Antibody variants against small ribosomal subunit protein bS6

The target is small ribosomal subunit protein bS6 from Bacteroidota.

Target sequence: MKRHYETVFILTPVLSQIKVEETVEKIQNFLKEKNAMVEYHESWGLKKLAYSINNKTTGYYELIQFQIDYTKASKNKNIISDLDLNFKRDEKVIRFLTVKLDKYALVYAKNRIQKIKSFKIDNYDR

Starting antibody Fv, numbered sequentially along each chain: VH: QVQLVQSGAEVKKPGASVKVSCKAFGYTFLYARIHWVRQAPGQGLEWVGWINPEFDVTRYAQKFQGRVTMTRDTSISTAYMELSRLRSDDTAVYYCARRRIIFGRGLDSWGQGTMVTVSS VL: DIQMTQSPSSVSASVGDRVTIACQASQQLYNNFNWYQQRPGKAPQLLIYYIDKLQSGVPSRFSGSGSGTDFTLTINSLQPEDFATYYCQQSKLSRYTFGGGTKLEIK

All structures and changes in binding described here are computed predictions, not measurements.

1. Heavy-chain Arg33→Ser/Ile101→Leu with light-chain Arg95→Tyr leaves the predicted hold on the target far tighter than that of the starting design. Ser33 hydrogen-bonds to target Glu42, whereas the arginine engages target Tyr40. Leu101 keeps the packing against Tyr40 and adds a backbone hydrogen bond to target Gln65. Tyr95 hydrogen-bonds to target Glu21, replacing an arginine with no steady partner. These bonds may outweigh losses elsewhere, including the salt bridge from heavy-chain Glu54 to target Arg112, but no single replacement can be credited. This variant becomes the parent.

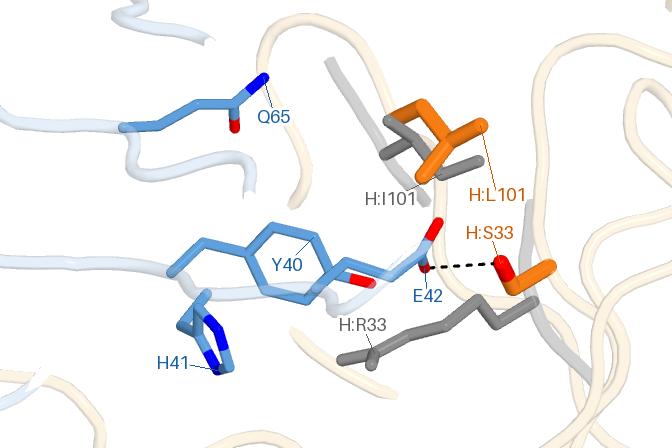
Heavy-chain Arg33→Ser/Ile101→Leu near target Tyr40, Glu42 and Gln65, with old side chains gray, new ones orange and target residues blue. The close-ups each come from a single predicted structure, whose polar contacts are dashed; the discussion ignores those that don't recur across predictions.

2. With heavy-chain Phe103→Asn and light-chain Asn31→Leu/Tyr50→Lys, computed binding comes out much weaker than for the parent. Phe103 rests against target His4 and Leu101, while asparagine finds no lasting contact. Leu31 retains backbone pairing with target Val38 but lacks the asparagine's side-chain hydrogen bond, and Lys50 forms a salt bridge with target Glu39. The new charge pair apparently cannot offset the combined losses, and the parent is kept.

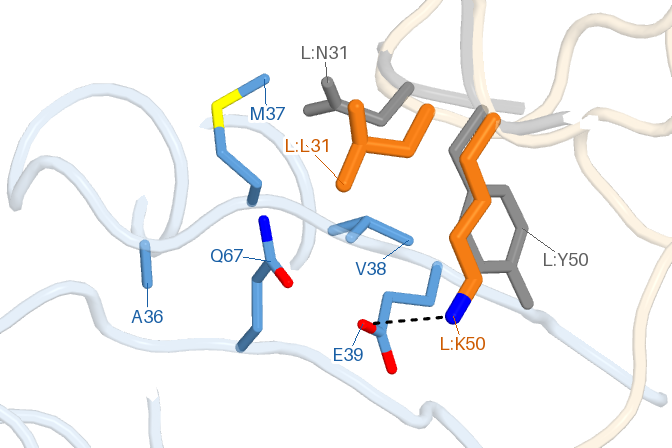
Light-chain Asn31→Leu/Tyr50→Lys near target Met37, Val38, Glu39 and Gln67.

3. Consider light-chain Ser94→Thr. Relative to the parent, predicted affinity is sharply lowered. This CDR-L3 serine hydrogen-bonds to target His41 and to the backbone of His41 and Glu42. Threonine still touches His41 but makes none of these bonds, suggesting that its extra methyl group disturbs a closely fitted geometry. Ser94 stays.

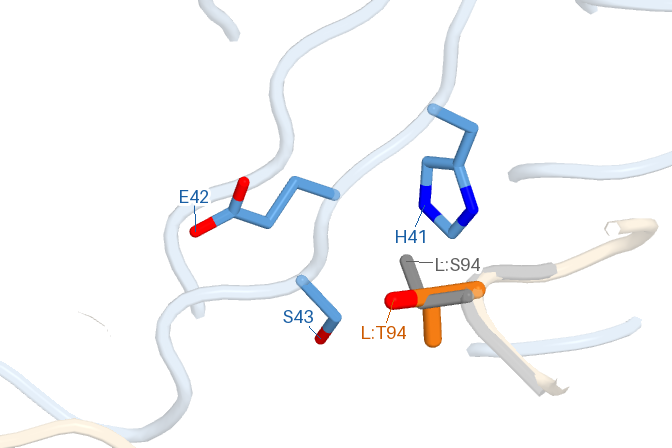
Light-chain Ser94→Thr beside target His41, Glu42 and Ser43.

4. Following heavy-chain Phe55→Met, the target is expected to be bound about as well as by the parent. Both CDR-H2 side chains lie against target Trp44, Lys47 and Ile113, so a flexible hydrophobic group seems able to stand in for the ring. Met55 adds a backbone hydrogen bond to Lys47, while light-chain Tyr95 loses its bond to target Glu21. The replacement is not carried forward.

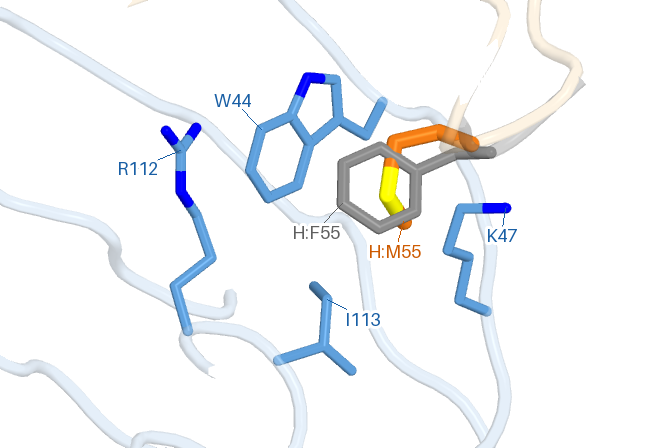
Heavy-chain Phe55→Met near target Trp44, Lys47 and Ile113.

5. As a result of heavy-chain Arg59→Ala/Arg99→Gly, modelled affinity decreases greatly. In the parent, Arg59 hydrogen-bonds to target Ser43 and Arg99 lies against target Tyr40. The variant cannot be placed reliably on the target, so its contacts are unknown. Removing both long side chains probably forfeits these interactions, and glycine may also loosen CDR-H3. Both arginines are retained.

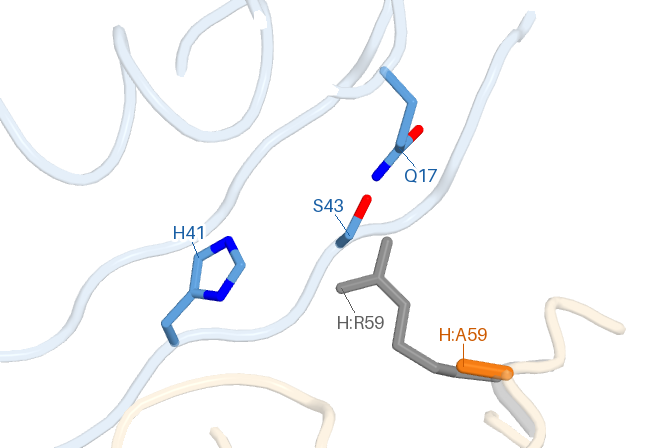
Heavy-chain Arg59→Ala, overlaid on the parent's pose, near target Gln17, His41 and Ser43.

6. Heavy-chain Phe55→Ser/Ile102→Trp leaves the predicted hold far looser than the parent's. Phe55 covers target Trp44, Lys47 and Ile113, and Ile102 fits against a target helix at Ala105, Leu106 and Ala109. No dependable structure emerges for the new complex. Serine may be too small and polar for the first patch, or tryptophan too bulky for the second. Neither is adopted.

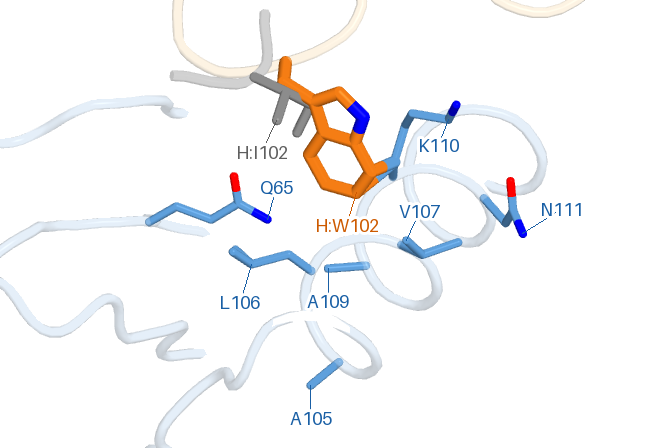
Heavy-chain Ile102→Trp near target Ala105, Leu106, Ala109 and Lys110.

7. With heavy-chain Val57→Asp, computed binding comes out much weaker than for the parent. Val57, in CDR-H2, sits against target Trp44, while the aspartate variant's binding mode is uncertain. A likely cause is the cost of stripping water from a carboxylate to place it against a largely nonpolar ring. Valine is kept.

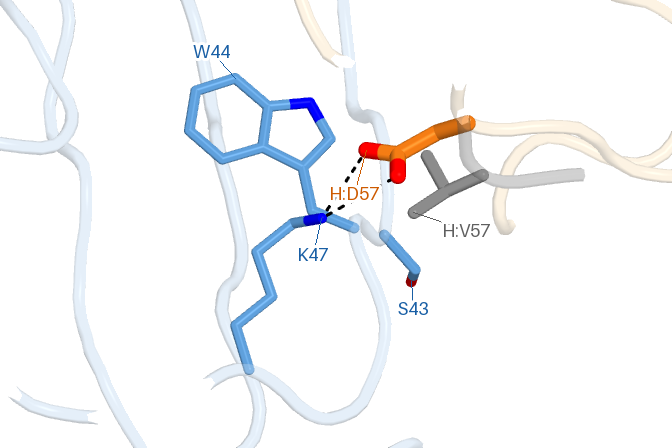
Heavy-chain Val57→Asp beside target Ser43, Trp44 and Lys47.

8. Consider heavy-chain Arg59→Tyr. Predicted affinity falls far below the parent's. Tyrosine touches target Ser43 without reproducing the arginine's hydrogen bond. Light-chain Ser94 also loses its packing against target His41 and its bond to the Glu42 backbone, and light-chain Tyr95 loses its bond to target Glu21. Despite contacts gained elsewhere, the ring appears to unsettle this polar network, and the parent stands.

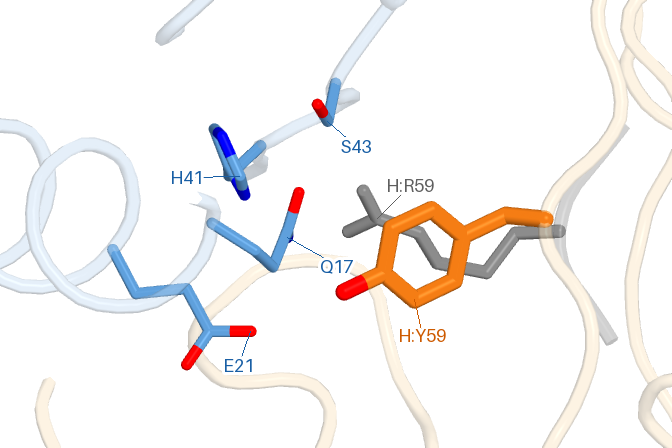
Heavy-chain Arg59→Tyr near target Glu21, His41 and Ser43.

9. Following light-chain Tyr50→Ala, the target is expected to be bound much less well than by the parent. The CDR-L2 tyrosine lies against target Glu39, whereas alanine makes no steady contact, presumably because it is too short. Light-chain Tyr30 also stops packing against target Asn29. Tyr50 is retained.

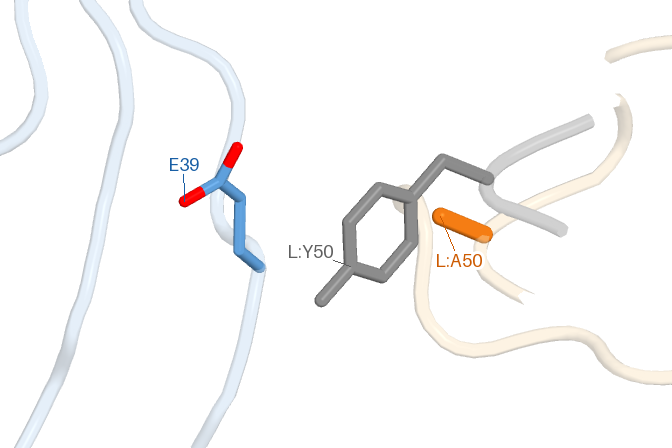
Light-chain Tyr50→Ala beside target Glu39.

10. As a result of light-chain Tyr30→Arg/Asn31→Tyr/Leu93→Ser, modelled affinity decreases steeply. In the parent, Tyr30 spans target Gln28, Asn29, Lys32 and Val38. Asn31 touches target Met37 and bonds to the Val38 backbone, and Leu93 meets target Val24. The variant has no trustworthy pose, so lost packing and hydrogen bonding are only a plausible explanation, and the replacements cannot be judged separately. The parent is unchanged.

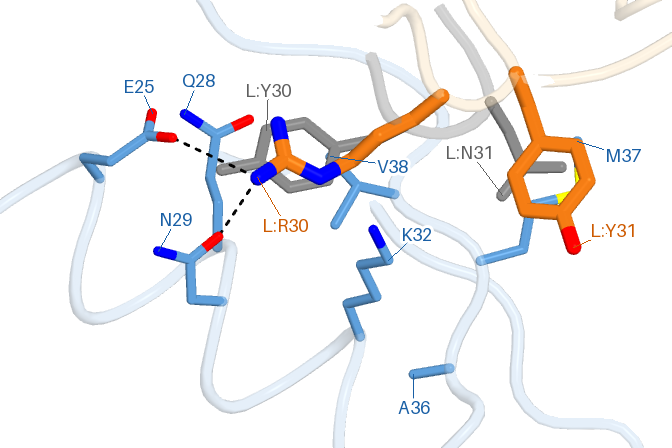
Light-chain Tyr30→Arg/Asn31→Tyr near target Gln28, Asn29, Lys32, Met37 and Val38.

11. Light-chain Ser94→Tyr leaves the predicted hold much looser than the parent's. Tyrosine reaches target Glu21, His41, Ser43 and Glu62, hydrogen-bonding to the last. However, the serine's bonds to target His41 and Glu42 disappear, as does the bond from light-chain Tyr95 to Glu21. Together with the threonine variant, this suggests that precise hydrogen bonding matters more here than broad contact. Serine again stays.

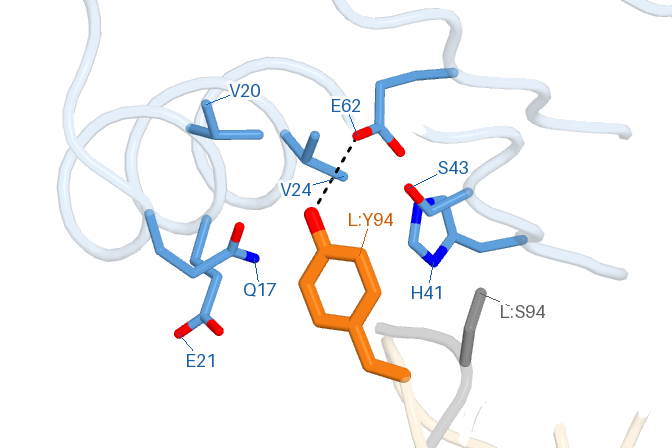
Light-chain Ser94→Tyr among target Glu21, His41, Ser43 and Glu62.

12. With heavy-chain Leu101→Ile and light-chain Tyr30→Phe, computed binding comes out stronger than for the parent. Ile101, the starting residue, keeps the leucine's contact with target Tyr40 and its backbone bond to target Gln65. Phe30 covers the same surface as tyrosine but gives up the hydrogen bond to target Asn29, so the hydroxyl seems dispensable. The contacts do not explain the gain or show which replacement supplies it. This variant becomes the parent.

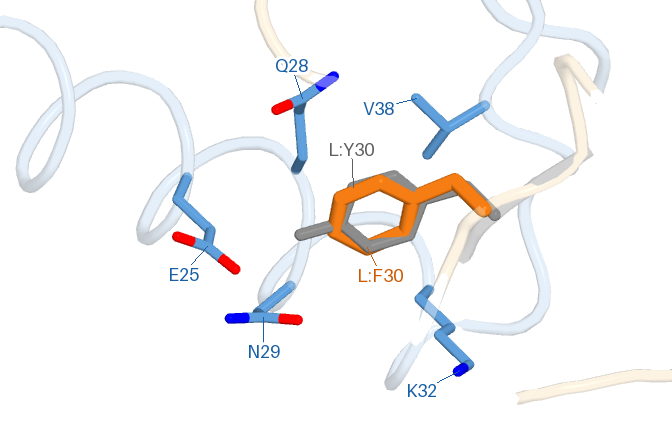
Light-chain Tyr30→Phe near target Gln28, Asn29, Lys32 and Val38.

13. Consider heavy-chain Ile101→Leu/Phe103→Ser with light-chain Leu93→Gly. Relative to the new parent, predicted affinity is greatly lowered. In that parent, Phe103 nestles among target His4, Leu101, Asp102 and Ala105, and Leu93 touches target Val24. The variant's contacts cannot be assigned with confidence. Because leucine and isoleucine at heavy-chain position 101 make the same contacts in earlier variants, lost hydrophobic bulk at the other two sites is the likelier cause. None of the three is kept.

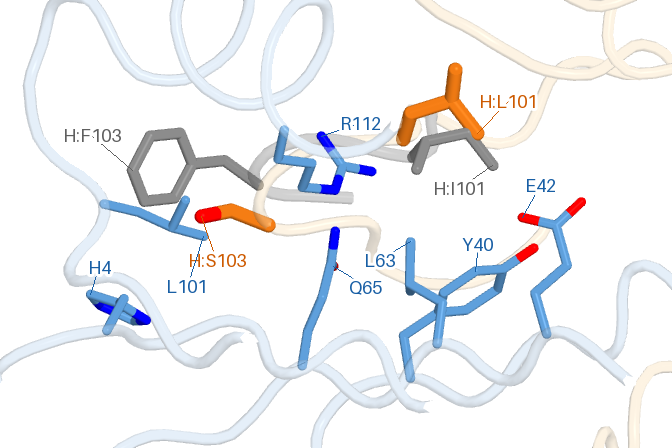
Heavy-chain Ile101→Leu/Phe103→Ser near target His4, Tyr40, Gln65 and Leu101.

14. Following heavy-chain Tyr31→Glu, the target is expected to be bound better than by the parent. The CDR-H1 tyrosine rests against target Leu106 and Lys110, which glutamate only grazes. Elsewhere, light-chain Leu93 and Tyr95 gain packing against target Glu25 and Glu21, respectively. A small shift in the interface or longer-range attraction to Lys110 may contribute, although no salt bridge to that lysine appears. The replacement is carried forward.

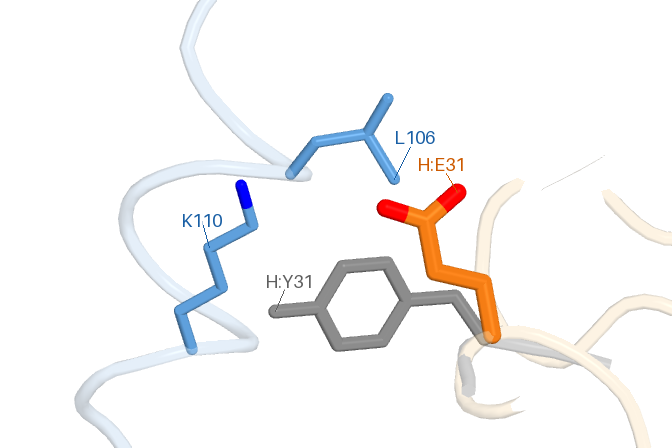
Heavy-chain Tyr31→Glu beside target Leu106 and Lys110.

Variant 14 is the best overall, with a confidently modelled interface and far stronger predicted binding than the starting design. It differs from the start by heavy-chain Tyr31→Glu/Arg33→Ser and light-chain Tyr30→Phe/Arg95→Tyr.

Final sequence: VH: QVQLVQSGAEVKKPGASVKVSCKAFGYTFLEASIHWVRQAPGQGLEWVGWINPEFDVTRYAQKFQGRVTMTRDTSISTAYMELSRLRSDDTAVYYCARRRIIFGRGLDSWGQGTMVTVSS VL: DIQMTQSPSSVSASVGDRVTIACQASQQLFNNFNWYQQRPGKAPQLLIYYIDKLQSGVPSRFSGSGSGTDFTLTINSLQPEDFATYYCQQSKLSYYTFGGGTKLEIK

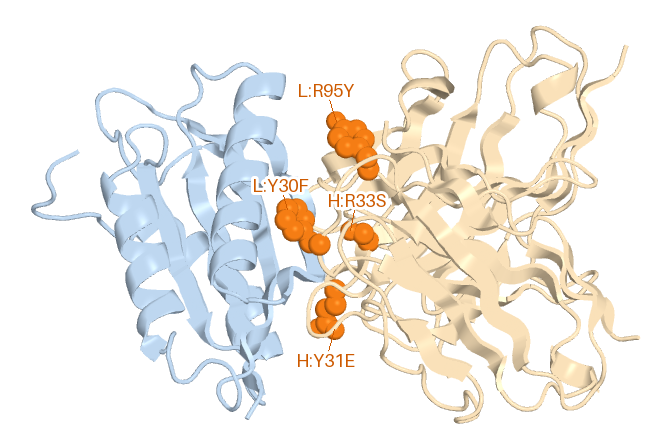
The final complex, with the target pale blue, the antibody pale orange and side chains that differ from the start as orange spheres.

The predictions favor a binder that combines hydrogen bonding and packing along the target strand from Met37 to Trp44. In the light chain, this means a small serine at 94 for target His41 and Glu42, and a large side chain such as tyrosine at 50 for target Glu39. In the heavy chain, it means nonpolar Val57 and phenylalanine or methionine at 55 around target Trp44, with arginine preferred to tyrosine at 59.

Support for most other positions comes from combined replacements and is less certain. On the heavy-chain side, the predictions favor Ser33 bonding to target Glu42, Arg99 and a branched hydrophobic residue at 101 against target Tyr40, Ile102 against target Leu106 and Ala109, and aromatic Phe103 against target His4 and Leu101. On the light-chain side, they favor Asn31 pairing with target Val38, and Phe30, Leu93 and Tyr95 along the target helix from Glu21 to Lys32.

The changes to avoid are enlarging light-chain Ser94, shortening light-chain Tyr50, placing an acid at heavy-chain position 57 and, probably, making heavy-chain Phe103 small and polar. More contact does not always improve predicted binding: at heavy-chain position 31, a glutamate that hardly reaches the target is favored over a tyrosine lying against it.